# A nanobody against a Pseudomonas PilZ domain-containing protein

The target was a PilZ domain-containing protein from Pseudomonas.

Target sequence: MSQTYQGTASVLLASRHLGVEPDECLNENVTVRLSESGTPTIARLEVDQPVQWPGHANHVEVRLPDGSVVKGVIVEINRQAEHAAWLTFSLDD

Starting nanobody: EVQLVESGGGLVKPGGSLRLSCAASGRTSGLRTMAWFRQAPGKEREFVSAIKRRGGTFYADSVKGRFTISRDNAKNSLYLQMNSLRAEDTAVYYCAASERVPFQQVDSNFDYWGQGTLVTVSS

Predicted complex (target, then binder):
């Protein structure tokens, strides 16, 4: 049974690379859709508003209003400046 | 198929402590998330705490700081240390498990459930 969430969340996008200080962009009160992408280990995050992105983002953390945290390593990004974006990420276990 | 069996419930005075256990058996290698839920009489079952396979934890606001969830993957066991117990903690406590990483900690996101163990906090 696949799962989805649609509503507000905080979205942390990060660039984390060995030997480099992380570059993090925290986005509060973002309207998101979170769903499973083909398998239960890959999630898809859709945002329908502009968010702040670090250079070379490779990690995402989504905090839901109930305090749940959904996070992992970004697999694919599709974004346009000043517009809605989506990404897929490998769920941290 | 997975079976979950809770134990450790009982009667305890306010301010006391109790430790719950949940033994998982069957095809447990696929379990990613384990959790405790509770249901007080006349109320909906509510989330208490969850723990991921690699140890990440999450707590409902009402128990944060008082309850500690832990998990022993080698023994396929889940635990809940409950301290500073209050009358409102009185409930049947359920062990739950999922083969997924739930986005939200709600009943429908958990595949397996135990039969529950009663915790009564009373003078």

All structures and outcomes here were computed, and none was measured in an experiment.

## The CDR3 loop

We began with Gln104Glu+Gln105Arg in the binder, numbered sequentially along its chain. Gln104 had rested against target Tyr5, while Gln105 had grazed target Asp66 and Ser68. The variant was predicted to underperform the parent sequence, meaning the best design so far, and was dropped. Glu104 stayed on Tyr5 and Arg105 hydrogen-bonded to Ser68, so the contacts did not explain the loss.

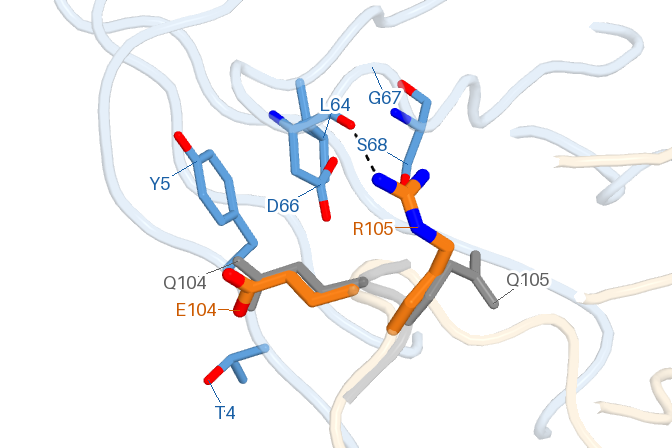
Gln104Glu+Gln105Arg is shown near target Tyr5, Asp66 and Ser68, with old side chains gray, new ones orange and target residues blue. Dashes in these pictures mark polar contacts in a single prediction; the description keeps to bonds found in a majority of the models.

Round two tried Arg32Ser+Arg54Leu+Phe103Leu. Both arginines had engaged the target's terminal Asp93, and Phe103 had nestled among target residues including Leu34, Ala43, Val70 and Leu91. In the model, this variant behaved as a severely compromised binder and was discarded. It had no reliable placement, perhaps because two positive charges and a large ring vanished together.

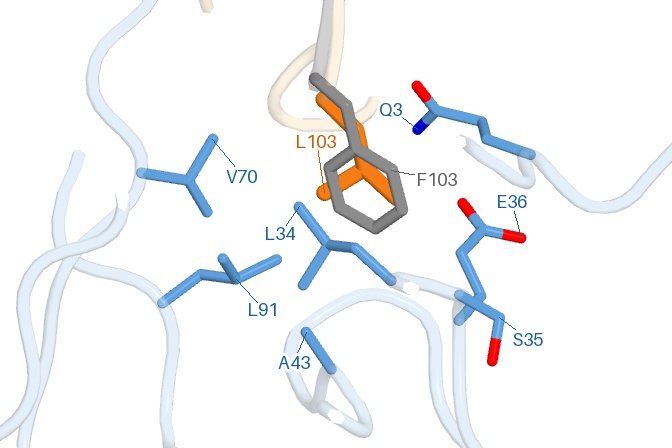
Phe103Leu is shown with target Leu34, Ala43, Val70 and Leu91.

Next came Pro102Tyr+Phe103His, changing that ring and a proline that had brushed target Gln3. The variant was expected to associate far less readily than the parent sequence, which stayed. Its binding mode was uncertain. Histidine may have been too polar for the hydrophobic patch, or losing proline may have loosened the loop.

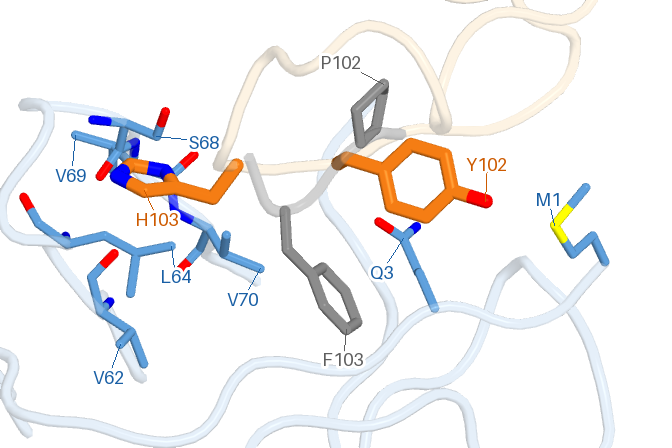
Pro102Tyr+Phe103His is overlaid on the earlier pose, near target Gln3, Leu64 and Val70.

## CDR2 and CDR3 along the target's strands

Round four tested Phe58Tyr+Asp107Pro. Phe58 had leaned on target Ser68, and Asp107 had lacked a regular partner. The pair had a roughly neutral influence on predicted binding and was not kept. Tyr58 hydrogen-bonded to the backbone of target Gly67, possibly an even trade for the packing, while Pro107 made no lasting contact.

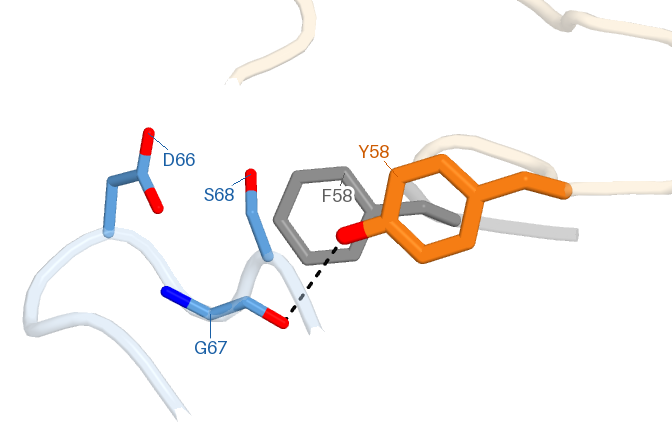
Phe58Tyr is shown beside target Asp66, Gly67 and Ser68.

Round five brought Gly56Glu+Gln104Glu. Gly56 had made no consistent contact, and Gln104 had touched target Tyr5. This binder was predicted to outbind the parent sequence and took its place. Glu56 formed a salt bridge with target Lys71, and binder Val101 gained contact with target Asp93. Glu104 remained on Tyr5 but approached the like-charged target Asp66. The bridge was the likelier benefit, though it was never tested alone.

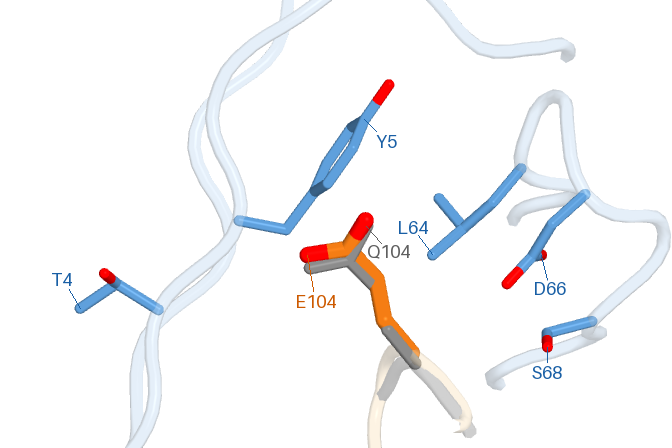
Gln104Glu is shown near target Tyr5, Leu64 and Asp66.

Then came Arg53Met+Pro102Arg+Phe103Leu. Arg53 had paired with target Asp93, Pro102 had skimmed target Gln3, and Phe103 had occupied the hydrophobic patch. The variant was modelled as a much poorer binder and set aside. No dependable pose emerged, plausibly reflecting a lost salt bridge, an altered loop or thinner packing.

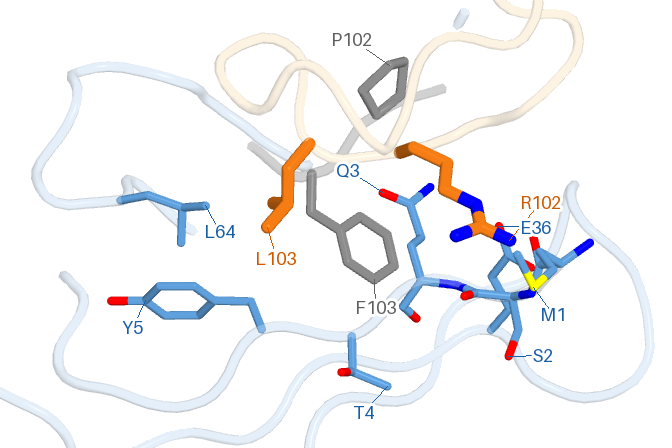
Pro102Arg+Phe103Leu is overlaid on the earlier pose, near target Gln3, Tyr5 and Glu36.

Round seven tried Phe58Tyr+Val106Ile. Phe58 now lay against target Val69, while Val106 had no stable contact. The variant was predicted to associate about as readily as the parent sequence, which was retained. Tyr58 touched target Ser68 and hydrogen-bonded to the Val69 backbone, apparently for little net gain. Ile106 found no steady partner.

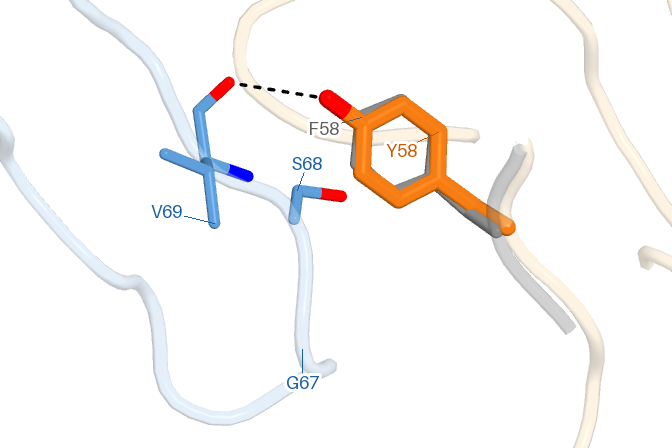
Phe58Tyr is shown with target Gly67, Ser68 and Val69.

Round eight combined Lys52Thr+Arg100Asn+Phe103Tyr. Lys52 had touched target Asp93, Arg100 had bridged to target Glu36, and Phe103 had covered the hydrophobic patch. These replacements strongly disfavored modelled binding and were dropped. The complex could not be placed with confidence. Removing two positive charges near acidic residues, or bringing a hydroxyl into nonpolar surroundings, could have been responsible.

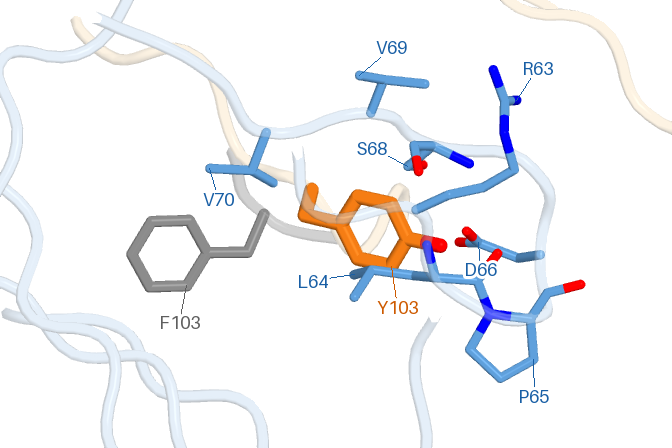
Phe103Tyr is overlaid on the earlier pose, near target Leu64, Ser68 and Val70.

Round nine introduced Gly30Ser+Phe58Tyr+Gln105Phe. Gly30 had lacked a steady contact, Phe58 had met target Val69, and Gln105 had hydrogen-bonded to target Ser68. This binder was computed to outbind the parent sequence and was carried forward. Ser30 stayed unengaged, Tyr58 spread across target Gly67, Ser68 and Val69, and Phe105 lay on Ser68 while its backbone bonded to target Asp66.

Elsewhere, binder Arg32 gained a hydrogen bond to the backbone of target Leu91. Binder Phe103 left Leu91, but its backbone bonded to Ser68. Since Phe58Tyr had appeared in two neutral variants, the gain probably depended on its companions or on the combination.

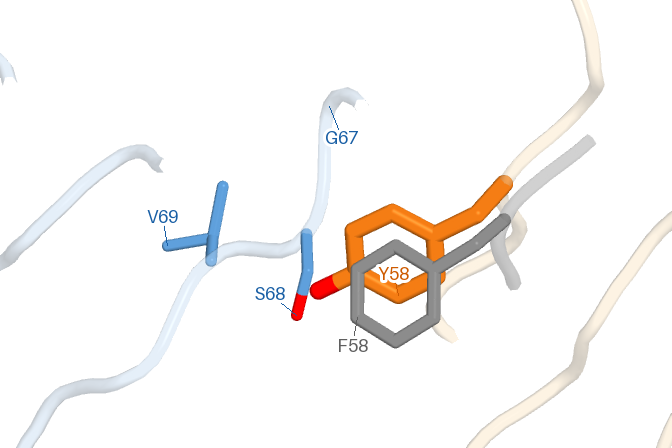
Phe58Tyr is shown alongside target Gly67, Ser68 and Val69.

## The hydrophobic patch and Tyr5

Round ten tested Tyr58Asp+Phe103Ala+Glu104Asp. Tyr58 had covered target Gly67 to Val69, Phe103 had filled the patch, and Glu104 had touched target Tyr5. The variant was predicted to be a badly compromised binder and was not adopted. Its position was unresolved, perhaps because two rings were stripped away and another acid was offered to an acidic target.

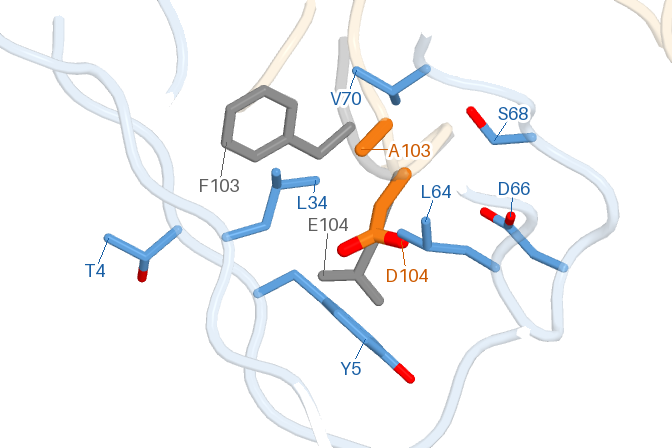
Phe103Ala+Glu104Asp is overlaid on the earlier pose, near target Tyr5, Leu34 and Val70.

Next was Arg32Asn+Phe103Tyr+Glu104Arg. Arg32 had held target Leu91 and Asp93, while the other two had sat on the patch and target Tyr5. The variant was expected to associate far less readily, so the parent sequence stood. There was no trustworthy pose. Every variant altering Phe103 had now fared far worse, suggesting a need for phenylalanine, although each carried other replacements.

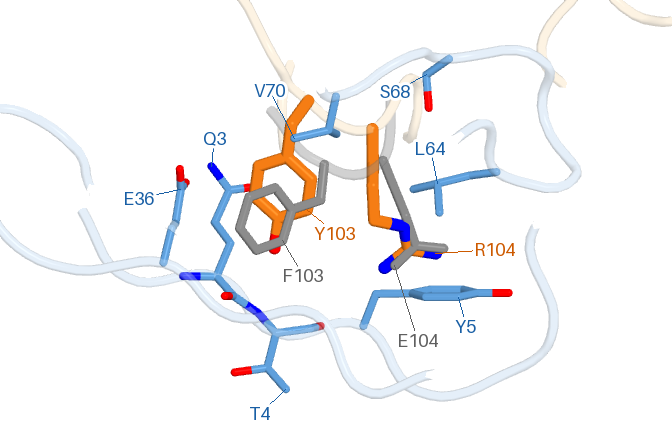
Phe103Tyr+Glu104Arg is shown with target Gln3, Tyr5, Ser68 and Val70.

## Around the target's Asp93, Asp66 and Glu36

Round twelve tried Arg32His+Arg100Phe. These arginines had formed salt bridges with target Asp93 and Glu36, respectively. The replacements heavily disfavored predicted binding and were rejected. Even with Phe103 intact, no convincing arrangement appeared, which suggested that at least one of those charge pairs mattered.

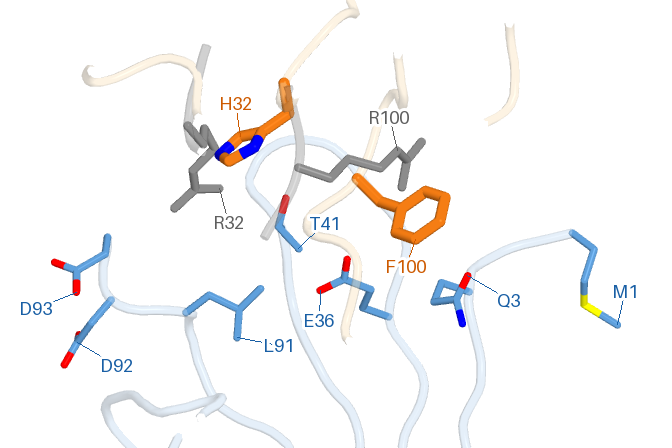
Arg32His+Arg100Phe is shown near target Met1, Glu36, Leu91 and Asp93.

Round thirteen made Lys52Arg+Val101Ile+Phe105Leu. Lys52 had contacted target Val69 and Asp93, Val101 target Gln3 and Asp93, and Phe105 target Asp66 and Ser68. This binder was computed to underperform the parent sequence and was dropped. Most contacts survived, but binder Ile101 and Arg32 no longer packed against Asp93, and binder Arg54 lost its backbone hydrogen bond there. Added bulk at 52 or 101 may have displaced the target's tail.

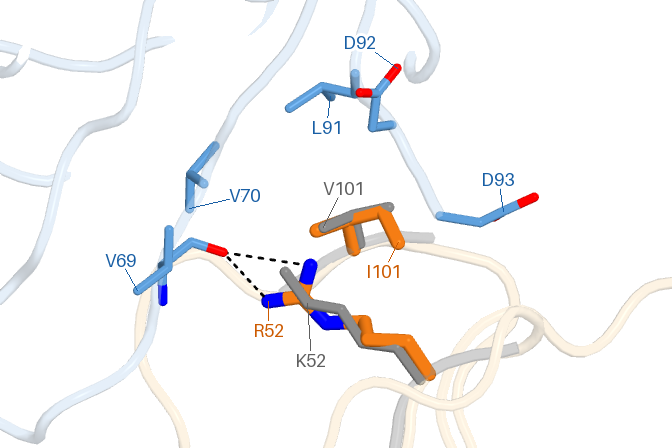
Lys52Arg+Val101Ile is shown with target Val69, Leu91 and Asp93.

Round fourteen paired Arg32Lys+Asp107Pro. Arg32 had bridged to target Asp93 and bonded to the Leu91 backbone, while Asp107 had no persistent contact. The variant was modelled as an improved binder and became the parent sequence. Lys32 kept the bridge but lost the Leu91 bond, and Pro107 remained unengaged, so the contacts left the gain unexplained. Proline might have stiffened CDR3, though its earlier pairing had been neutral.

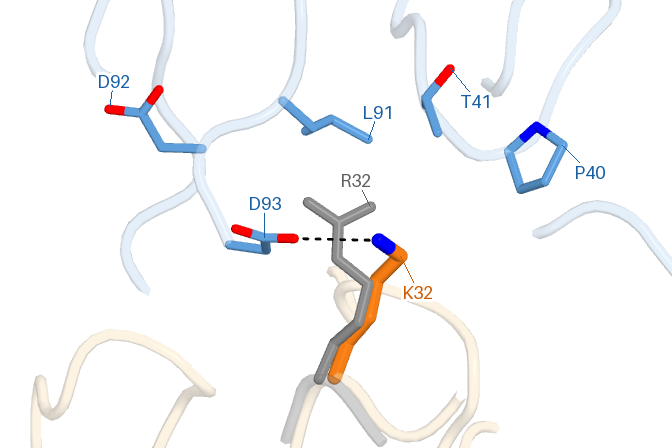
Arg32Lys is shown near target Leu91, Asp92 and Asp93.

Then came Lys52Leu+Glu104Met. Lys52 had hydrogen-bonded to the backbone of target Val69, and Glu104 had touched target Tyr5 near Asp66. The variant was predicted to associate less readily than the parent sequence and was not kept. Met104 packed against target Tyr5, Leu64 and Asp66, but Leu52 merely grazed target Asp93, and binder Phe103 lost its backbone bond to target Ser68. The missing hydrogen bonds may have outweighed the extra packing.

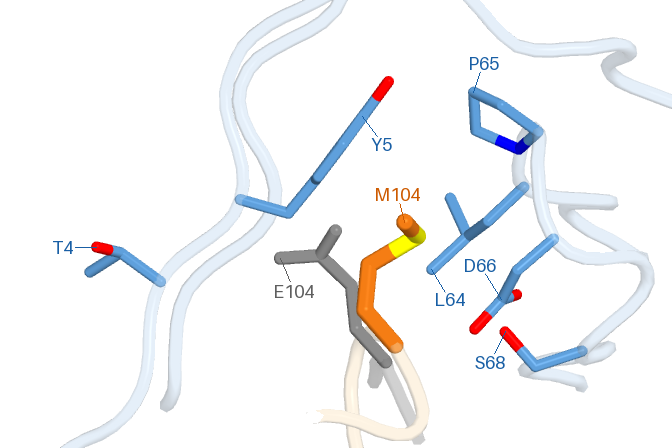
Glu104Met is shown with target Tyr5, Leu64 and Asp66.

Round sixteen tested Arg100Phe+Asn109Asp. Arg100 had engaged target Met1, Glu36 and Pro40, while Asn109 had brushed target Gln3. The pair sharply disfavored computed binding, leaving the parent sequence unchanged. The pose was again uncertain. Losing the Glu36 bridge was a plausible cause, though the added acid could have contributed.

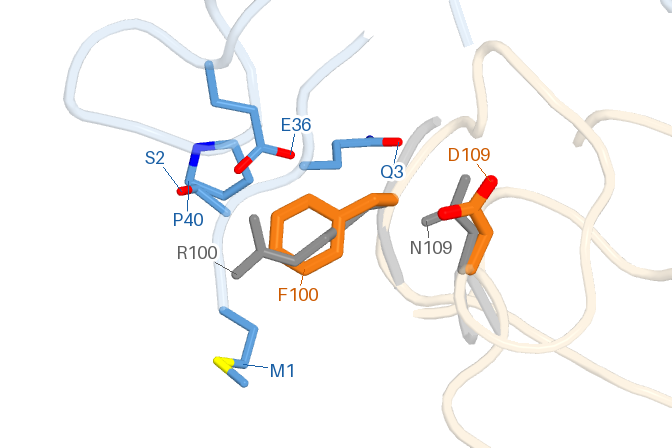
Arg100Phe+Asn109Asp is overlaid on the earlier pose, near target Met1, Gln3, Glu36 and Pro40.

## The whole interface

The best design came from round fourteen and carried Gly30Ser+Arg32Lys+Gly56Glu+Phe58Tyr+Gln104Glu+Gln105Phe+Asp107Pro. It was predicted to bind far better than the start, with a confidently modelled interface.

Final sequence: EVQLVESGGGLVKPGGSLRLSCAASGRTSSLKTMAWFRQAPGKEREFVSAIKRRGETYYADSVKGRFTISRDNAKNSLYLQMNSLRAEDTAVYYCAASERVPFEFVPSNFDYWGQGTLVTVSS

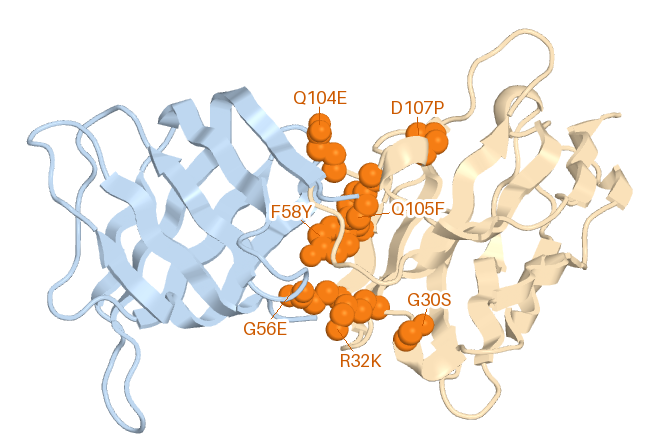
The final complex is shown with the target pale blue, the binder pale orange and side chains differing from the start as orange spheres.

So what did this target want? The predictions favored phenylalanine at binder position 103, with its ring on target Leu34, Ala43 and Val70, and the CDR3 backbone bonded to target Gln3, Asp66 and Ser68. They also favored complementary charges: positive side chains at binder positions 32, 53 and 54 around target Asp93, arginine at 100 for target Glu36, and glutamate at 56 for target Lys71. Binder Lys52 supplied a hydrogen bond to target Val69, and aromatic rings at 58 and 105 covered target Ser68.

The predictions argued against replacing Phe103, removing those positive charges or crowding the target's tail. Because every round combined replacements, each of these preferences remained an inference.